The target is an aspartyl-phosphate phosphatase Spo0E family protein from an unclassified Paenibacillus.

Target sequence: MIPLFIVLEEERQKLNELGRNSLEQGIPIFQNDALQAQSRKVDELVIQIQRRPRNSNGIAIVVSKCN

Starting minibinder: SPPEETITVPVPSVSEEDPEDLSNAKVFVVAKDENGKVVDFMSLPNAETKRDAKREGRAIAKEAGATRFTLPIKYLDG

The predicted pose of the binder on its target:
Amino acid sequence: MIPLFIVLEEERQKLNELGRNSLEQGIPIFQNDALQAQSRKVDELVIQIQRRPRNSNGIAIVVSKCN
Amino acid sequence: SPPEETITVPVPSVSEEDPEDLSNAKVFVVAKDENGKVVDFMSLPNAETKRDAKREGRAIAKEAGATRFTLPIKYLDG
């Protein structure tokens, strides 16, 4: 099983390359379909990492109520 | 409706009419070095306001060793 943060780093690097190439070639980034598709993939991973239900219920989940 | 530019120009007139709320927007960070070369490119899926996006973009630029950054924004209206 590969940890999500490693997968995220790999996909983020691909997004980085697509974005830099698009900008160097003068291709509008919001019109670059490959870039936008990769961006959605990266976004999904970011959301999963932040909302990952760890199920560590043996301990106080209350800690998440920080001000 | 406001124009939907792919790259945010650092022009003061944009801040007066652009919505602060980014919950319906797609936002990227473009980090550049002193020569204008892009050294990092990322998306900001969790930025809910321009203030949050600027804070996150600055942190990303600093970690990348960049001297400046931009925040291309596209507002999604359907």

Every structure and binding change described here is a computational prediction, not an experimental observation.

Problem. On the binder, V30 rests against target L23, and V39 grazes target R20. Does V30S+V39D leave binding unchanged?

Solution. No, predicted binding falls sharply, and the starting design remains the baseline. The candidate cannot be placed reliably on the target. Polar serine may be a poor partner for leucine, but either swap could be responsible.

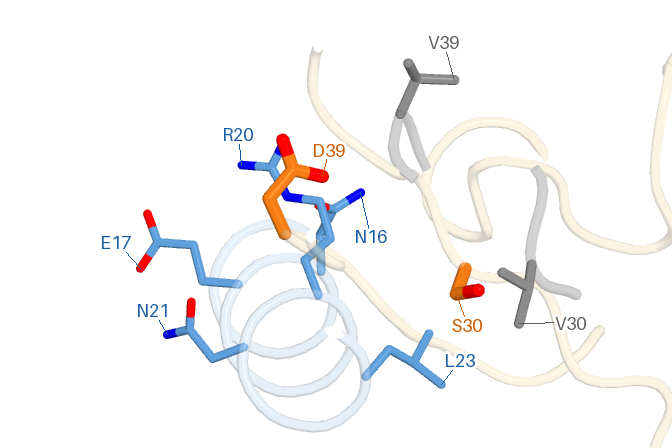
V30S+V39D overlaid on the baseline's pose, with old side chains gray, new ones orange, and target residues, including R20 and L23, blue. Only one of the repeated predictions is pictured each time, with dashes for its possible hydrogen bonds; a bond that most other predictions lack is treated as absent in the text.

Problem. The binder's loop residue N46 hydrogen-bonds to target Q50. What happens to binding if we go with N46T?

Solution. Very little: the prediction is roughly unchanged, and the baseline stands. Threonine lies against target Q50 without the hydrogen bond, which suggests that this bond is replaceable.

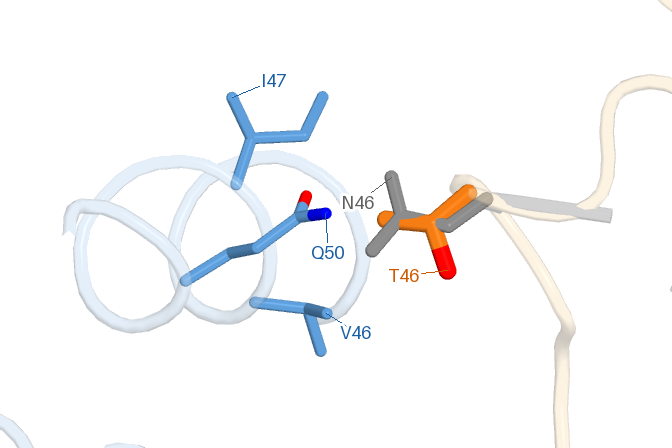
N46T beside target V46, I47 and Q50.

Problem. N46L replaces the same partner of target Q50 with leucine. Would this candidate bind better or worse than the baseline?

Solution. Better, by prediction, and N46L is carried forward. Leucine touches both Q50 and V46 on the target. Longer and more hydrophobic than threonine, it probably covers nonpolar helix surface that threonine misses.

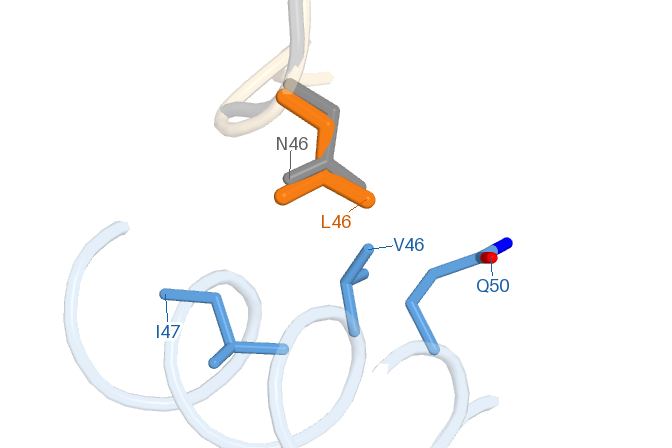
N46L beside target V46, I47 and Q50.

Problem. D40, on the binder's third strand, hydrogen-bonds to target N16. Should D40P be avoided?

Solution. Yes, modelled binding drops steeply, and no dependable complex emerges. Proline cannot make that side-chain bond and lacks a backbone NH, so it may disrupt both the contact and the strand.

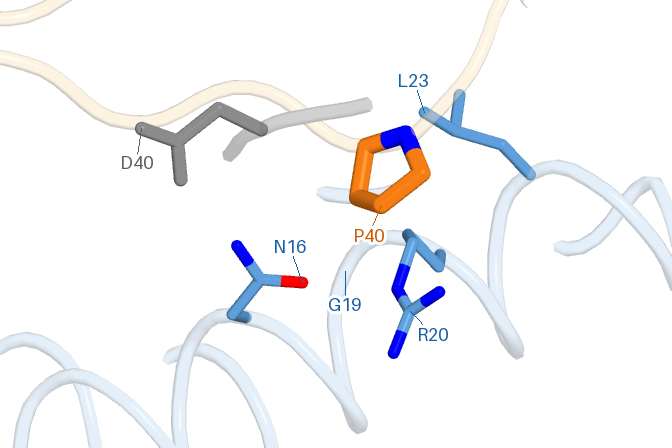
D40P overlaid on the baseline's pose, near target N16, G19, R20 and L23.

Problem. Binder E4 touches target F30, while F41, on the binder's third strand, nestles among target L15, N16, G19, L23, I29 and L35. Which better describes E4D+F41L: a stronger binder than the baseline, or a weaker one?

Solution. A much weaker one, as computed, with no trustworthy placement on the target. Leucine may underfill the largely hydrophobic pocket that holds the ring, though the effect of shortening binder E4 cannot be separated out.

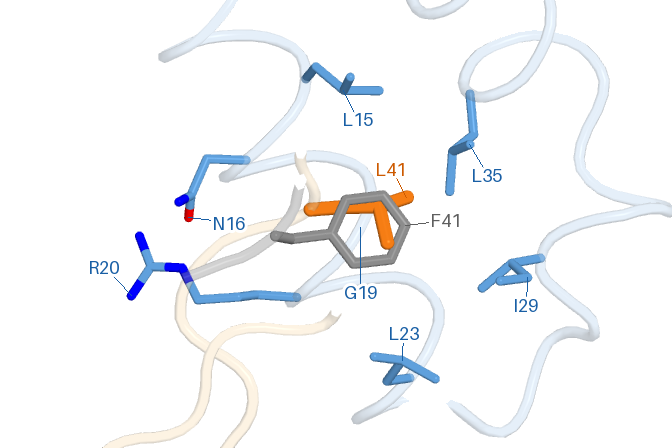
F41L overlaid on the baseline's pose, among target L15, G19, L23, I29 and L35.

Problem. The binder's loop residue S15 has no lasting target contact, and its fourth-strand P72 sits against target I29 and F30. Does S15D+P72H leave binding unchanged?

Solution. No, predicted binding goes up, and both swaps join the baseline. Binder D15 stays free of the target, while H72 keeps proline's partners. The binder shifts, parting its F28 from target L35 and its L46 from target Q50. Histidine may suit the strand or the neighbouring aromatic ring better, but neither swap is tested alone.

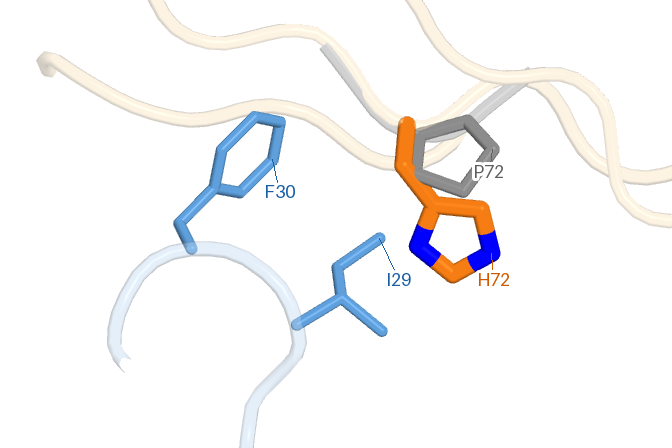
P72H beside target I29 and F30.

Problem. K26, on the binder's second strand, leans on target F30, hydrogen-bonds to target S39 and forms a salt bridge with target D43. Binder V38 touches target L23 from a loop. What happens if we go with K26A+V38R?

Solution. Computed binding gets far weaker. Alanine only brushes target S39 and D43, while arginine still meets target L23. The pose moves, and among other changes binder D40 trades its bond to target N16 for a salt bridge with target R20. Losing lysine's interactions is a plausible cause, though V38R may contribute.

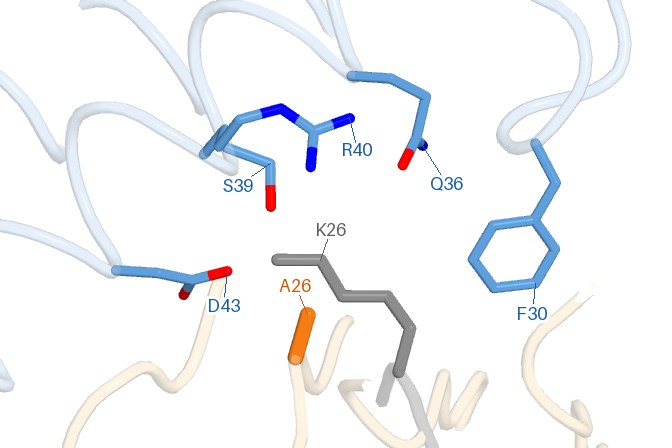
K26A near target F30, S39 and D43.

Problem. P12 lies in a binder loop with no persistent target contact. Would P12D bind better or worse than the baseline?

Solution. Neither; it is predicted to bind about the same and is not kept. Aspartate finds no partner either. Binder V38 and L46 regain contact with target R20 and Q50, respectively, without evident benefit.

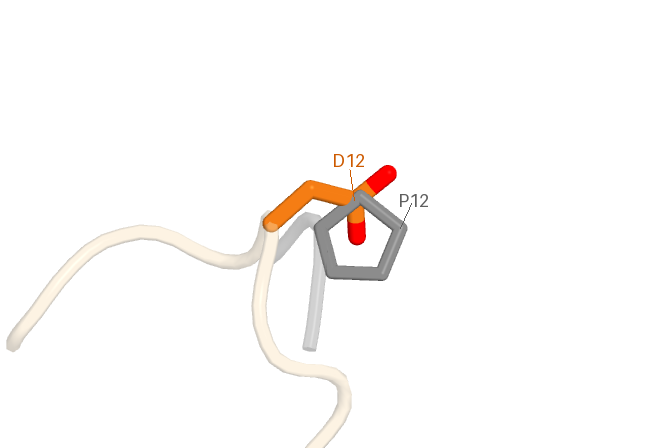
P12D, with no target residue near enough to draw.

Problem. P10, on the binder's first strand, also lacks a regular partner on the target. Should P10D be avoided?

Solution. Not necessarily; it is neutral in the model, and the baseline stays. Aspartate does not engage the target, although binder V38 again meets target R20. This position seems to tolerate a charge.

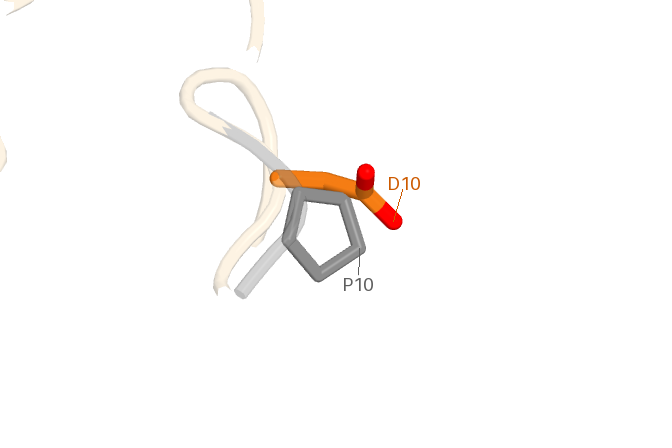
P10D, with no target residue within drawing range.

Problem. Binder V30 contacts target L23 from the second strand, and the binder's loop residue P45 rests on target D43 and V46. Is V30W+P45N a stronger binder than the baseline, or a weaker one?

Solution. A far weaker one, by prediction. Tryptophan reaches target L23 and I29, while asparagine hydrogen-bonds to target S39 and D43 but leaves V46. The pose shifts, and binder E4 loses target F30. The added bulk or a loosened loop may cost more than the new contacts return.

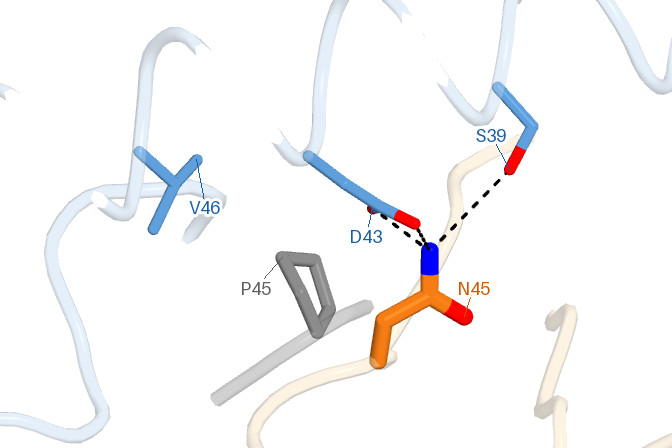
P45N beside target S39, D43 and V46.

Problem. F28, on the binder's second strand, lies against target I29, F30, Q36 and S39, and binder F41 fills the pocket around target L15, L23 and L35. Does F28L+F41P leave binding unchanged?

Solution. No, expected binding plunges, and the bound arrangement is uncertain. Removing both rings probably strips the hydrophobic centre of the interface, and proline may also distort its strand. Each swap's share is unknown.

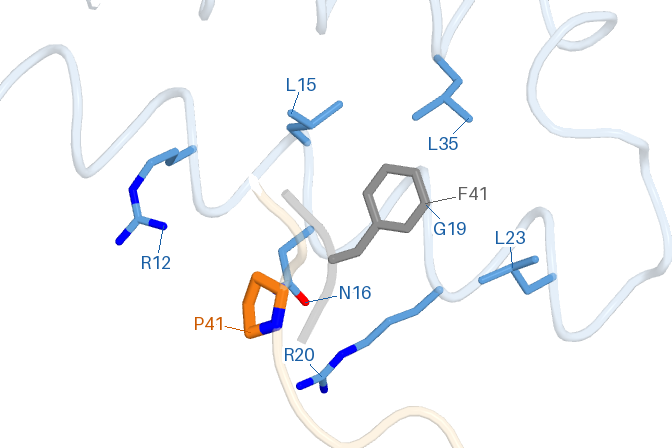
F41P overlaid on the baseline's pose, near target L15, N16, G19, L23 and L35.

Problem. S43, on the binder's third strand, hydrogen-bonds to target D43. What happens to binding with S43F?

Solution. It gets weaker in the model. Phenylalanine meets target L15, S39 and V42, but serine's bond is gone and the binder moves. Its K26 loses target F30 and the D43 salt bridge, bonding to target Q36 and approaching the target's similarly charged R40. Binder M42 also leaves target R12. The ring apparently gains its contacts at its neighbours' expense.

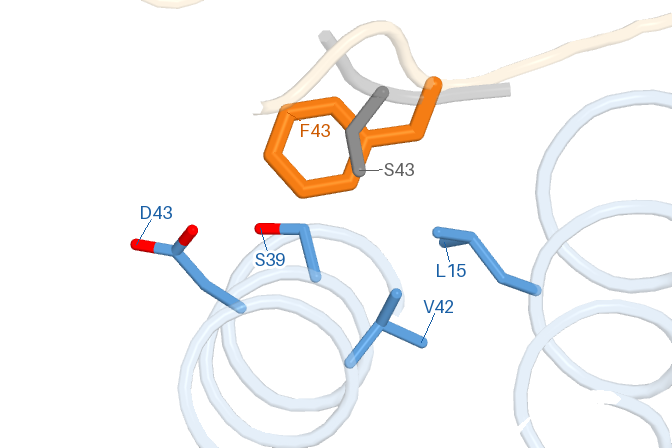
S43F among target L15, S39, V42 and D43.

Problem. P3, in a loop near the binder's N-terminus, makes no sustained target contact. Would P3D bind better or worse than the baseline?

Solution. Better, as computed, so P3D enters the baseline. Aspartate has no steady partner itself, but binder D40 gains a salt bridge with target R12, and binder L46 recovers target Q50. The effect may be indirect; the contacts do not show how it arises.

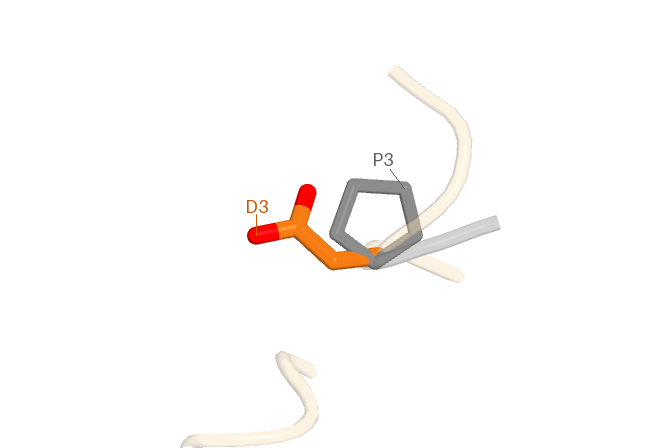
P3D, with no target residue close enough to show.

Problem. In the binder's loops, A47 has a backbone hydrogen bond with target K65, and L76 just reaches target N67. Should A47E+L76I be avoided?

Solution. Yes, predicted binding drops. Neither new residue holds on to the target, although binder V38 picks up target R20. A looser grip on the target's C-terminal tail may explain the decline, through either swap.

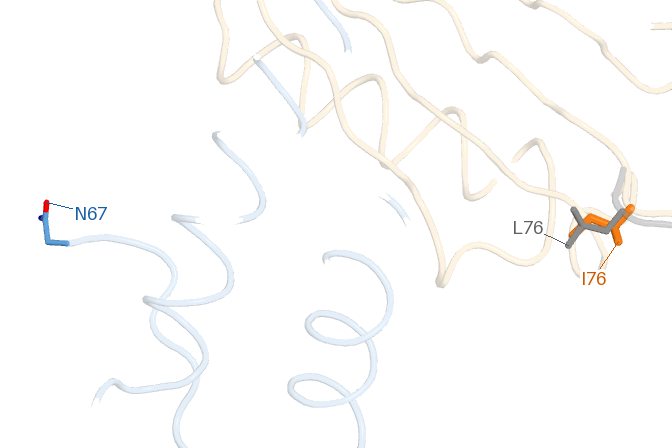
L76I beside target N67.

Problem. K74, on the binder's fourth strand, lies against target F30. Which better describes K74I: a stronger binder than the baseline, or a weaker one?

Solution. A much weaker one, the model predicts. Isoleucine still touches target F30, and binder F28 gains target L35, so the contacts leave the loss unexplained. Perhaps lysine's long, positively charged side chain suits the aromatic ring in a way a branched hydrocarbon cannot.

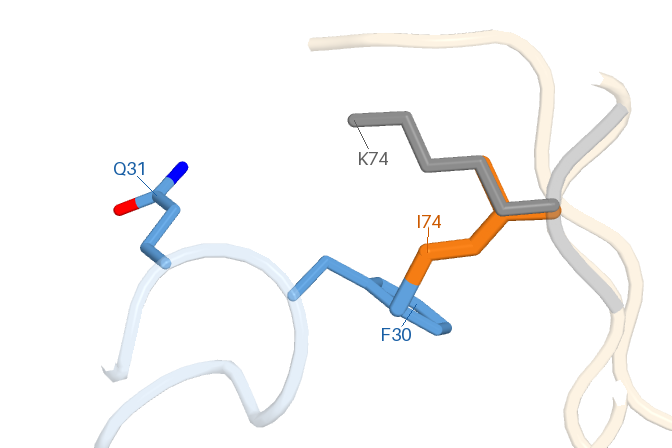
K74I beside target F30 and Q31.

Problem. Binder K26 still engages target F30, S39 and D43. Does K26L leave binding unchanged?

Solution. No, computed binding goes down. Leucine keeps the contact with target F30 but forms neither the hydrogen bond nor the salt bridge. Binder D40 also loses its bridge to target R12, while binder F41 gains a backbone bond with target N16. Together with the K26A+V38R candidate, this suggests that lysine's charged tip matters.

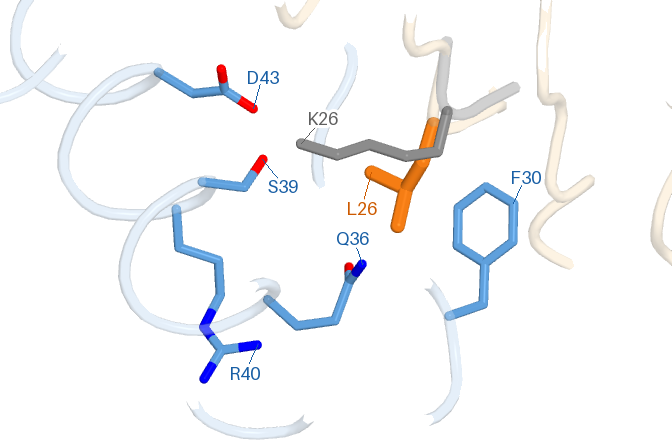
K26L near target F30, S39 and D43.

The best design overall carries P3D+S15D+N46L+P72H. It is predicted to bind far better than the start, with a confidently modelled interface.

Final sequence: SPDEETITVPVPSVDEEDPEDLSNAKVFVVAKDENGKVVDFMSLPLAETKRDAKREGRAIAKEAGATRFTLHIKYLDG

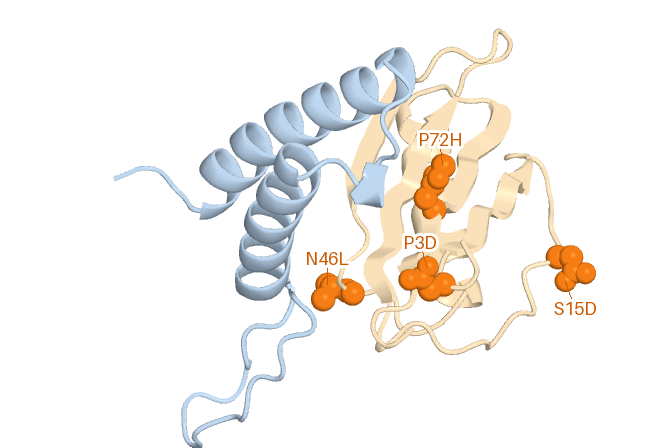
The final complex, with the target pale blue, the binder pale orange and side chains that differ from the start as orange spheres.

What, then, does this target want? The predictions favor a binder sheet with a hydrophobic centre: aromatic F41 in the pocket lined by target L15, L23, I29 and L35, aromatic F28 against target I29 and F30, and compact V30 on target L23. Those binder positions change only in paired swaps, so their individual needs remain inferences.

Around that centre, the predictions favor charged and polar binder residues: K26 for target S39 and D43, small S43 for target D43, D40 for target R12 and N16, and K74 against target F30. They also favor leucine at binder position 46, reaching target V46, and aspartate at position 3, away from the contacts. Binder H72 is favored at least in company with D15.

The swaps to avoid, by the same predictions, are those that put proline in the binder's third strand, shrink its central rings, crowd its position 43, or replace K26 or K74 with a hydrophobic residue. Added contacts are no guarantee of better predicted binding when they displace existing ones.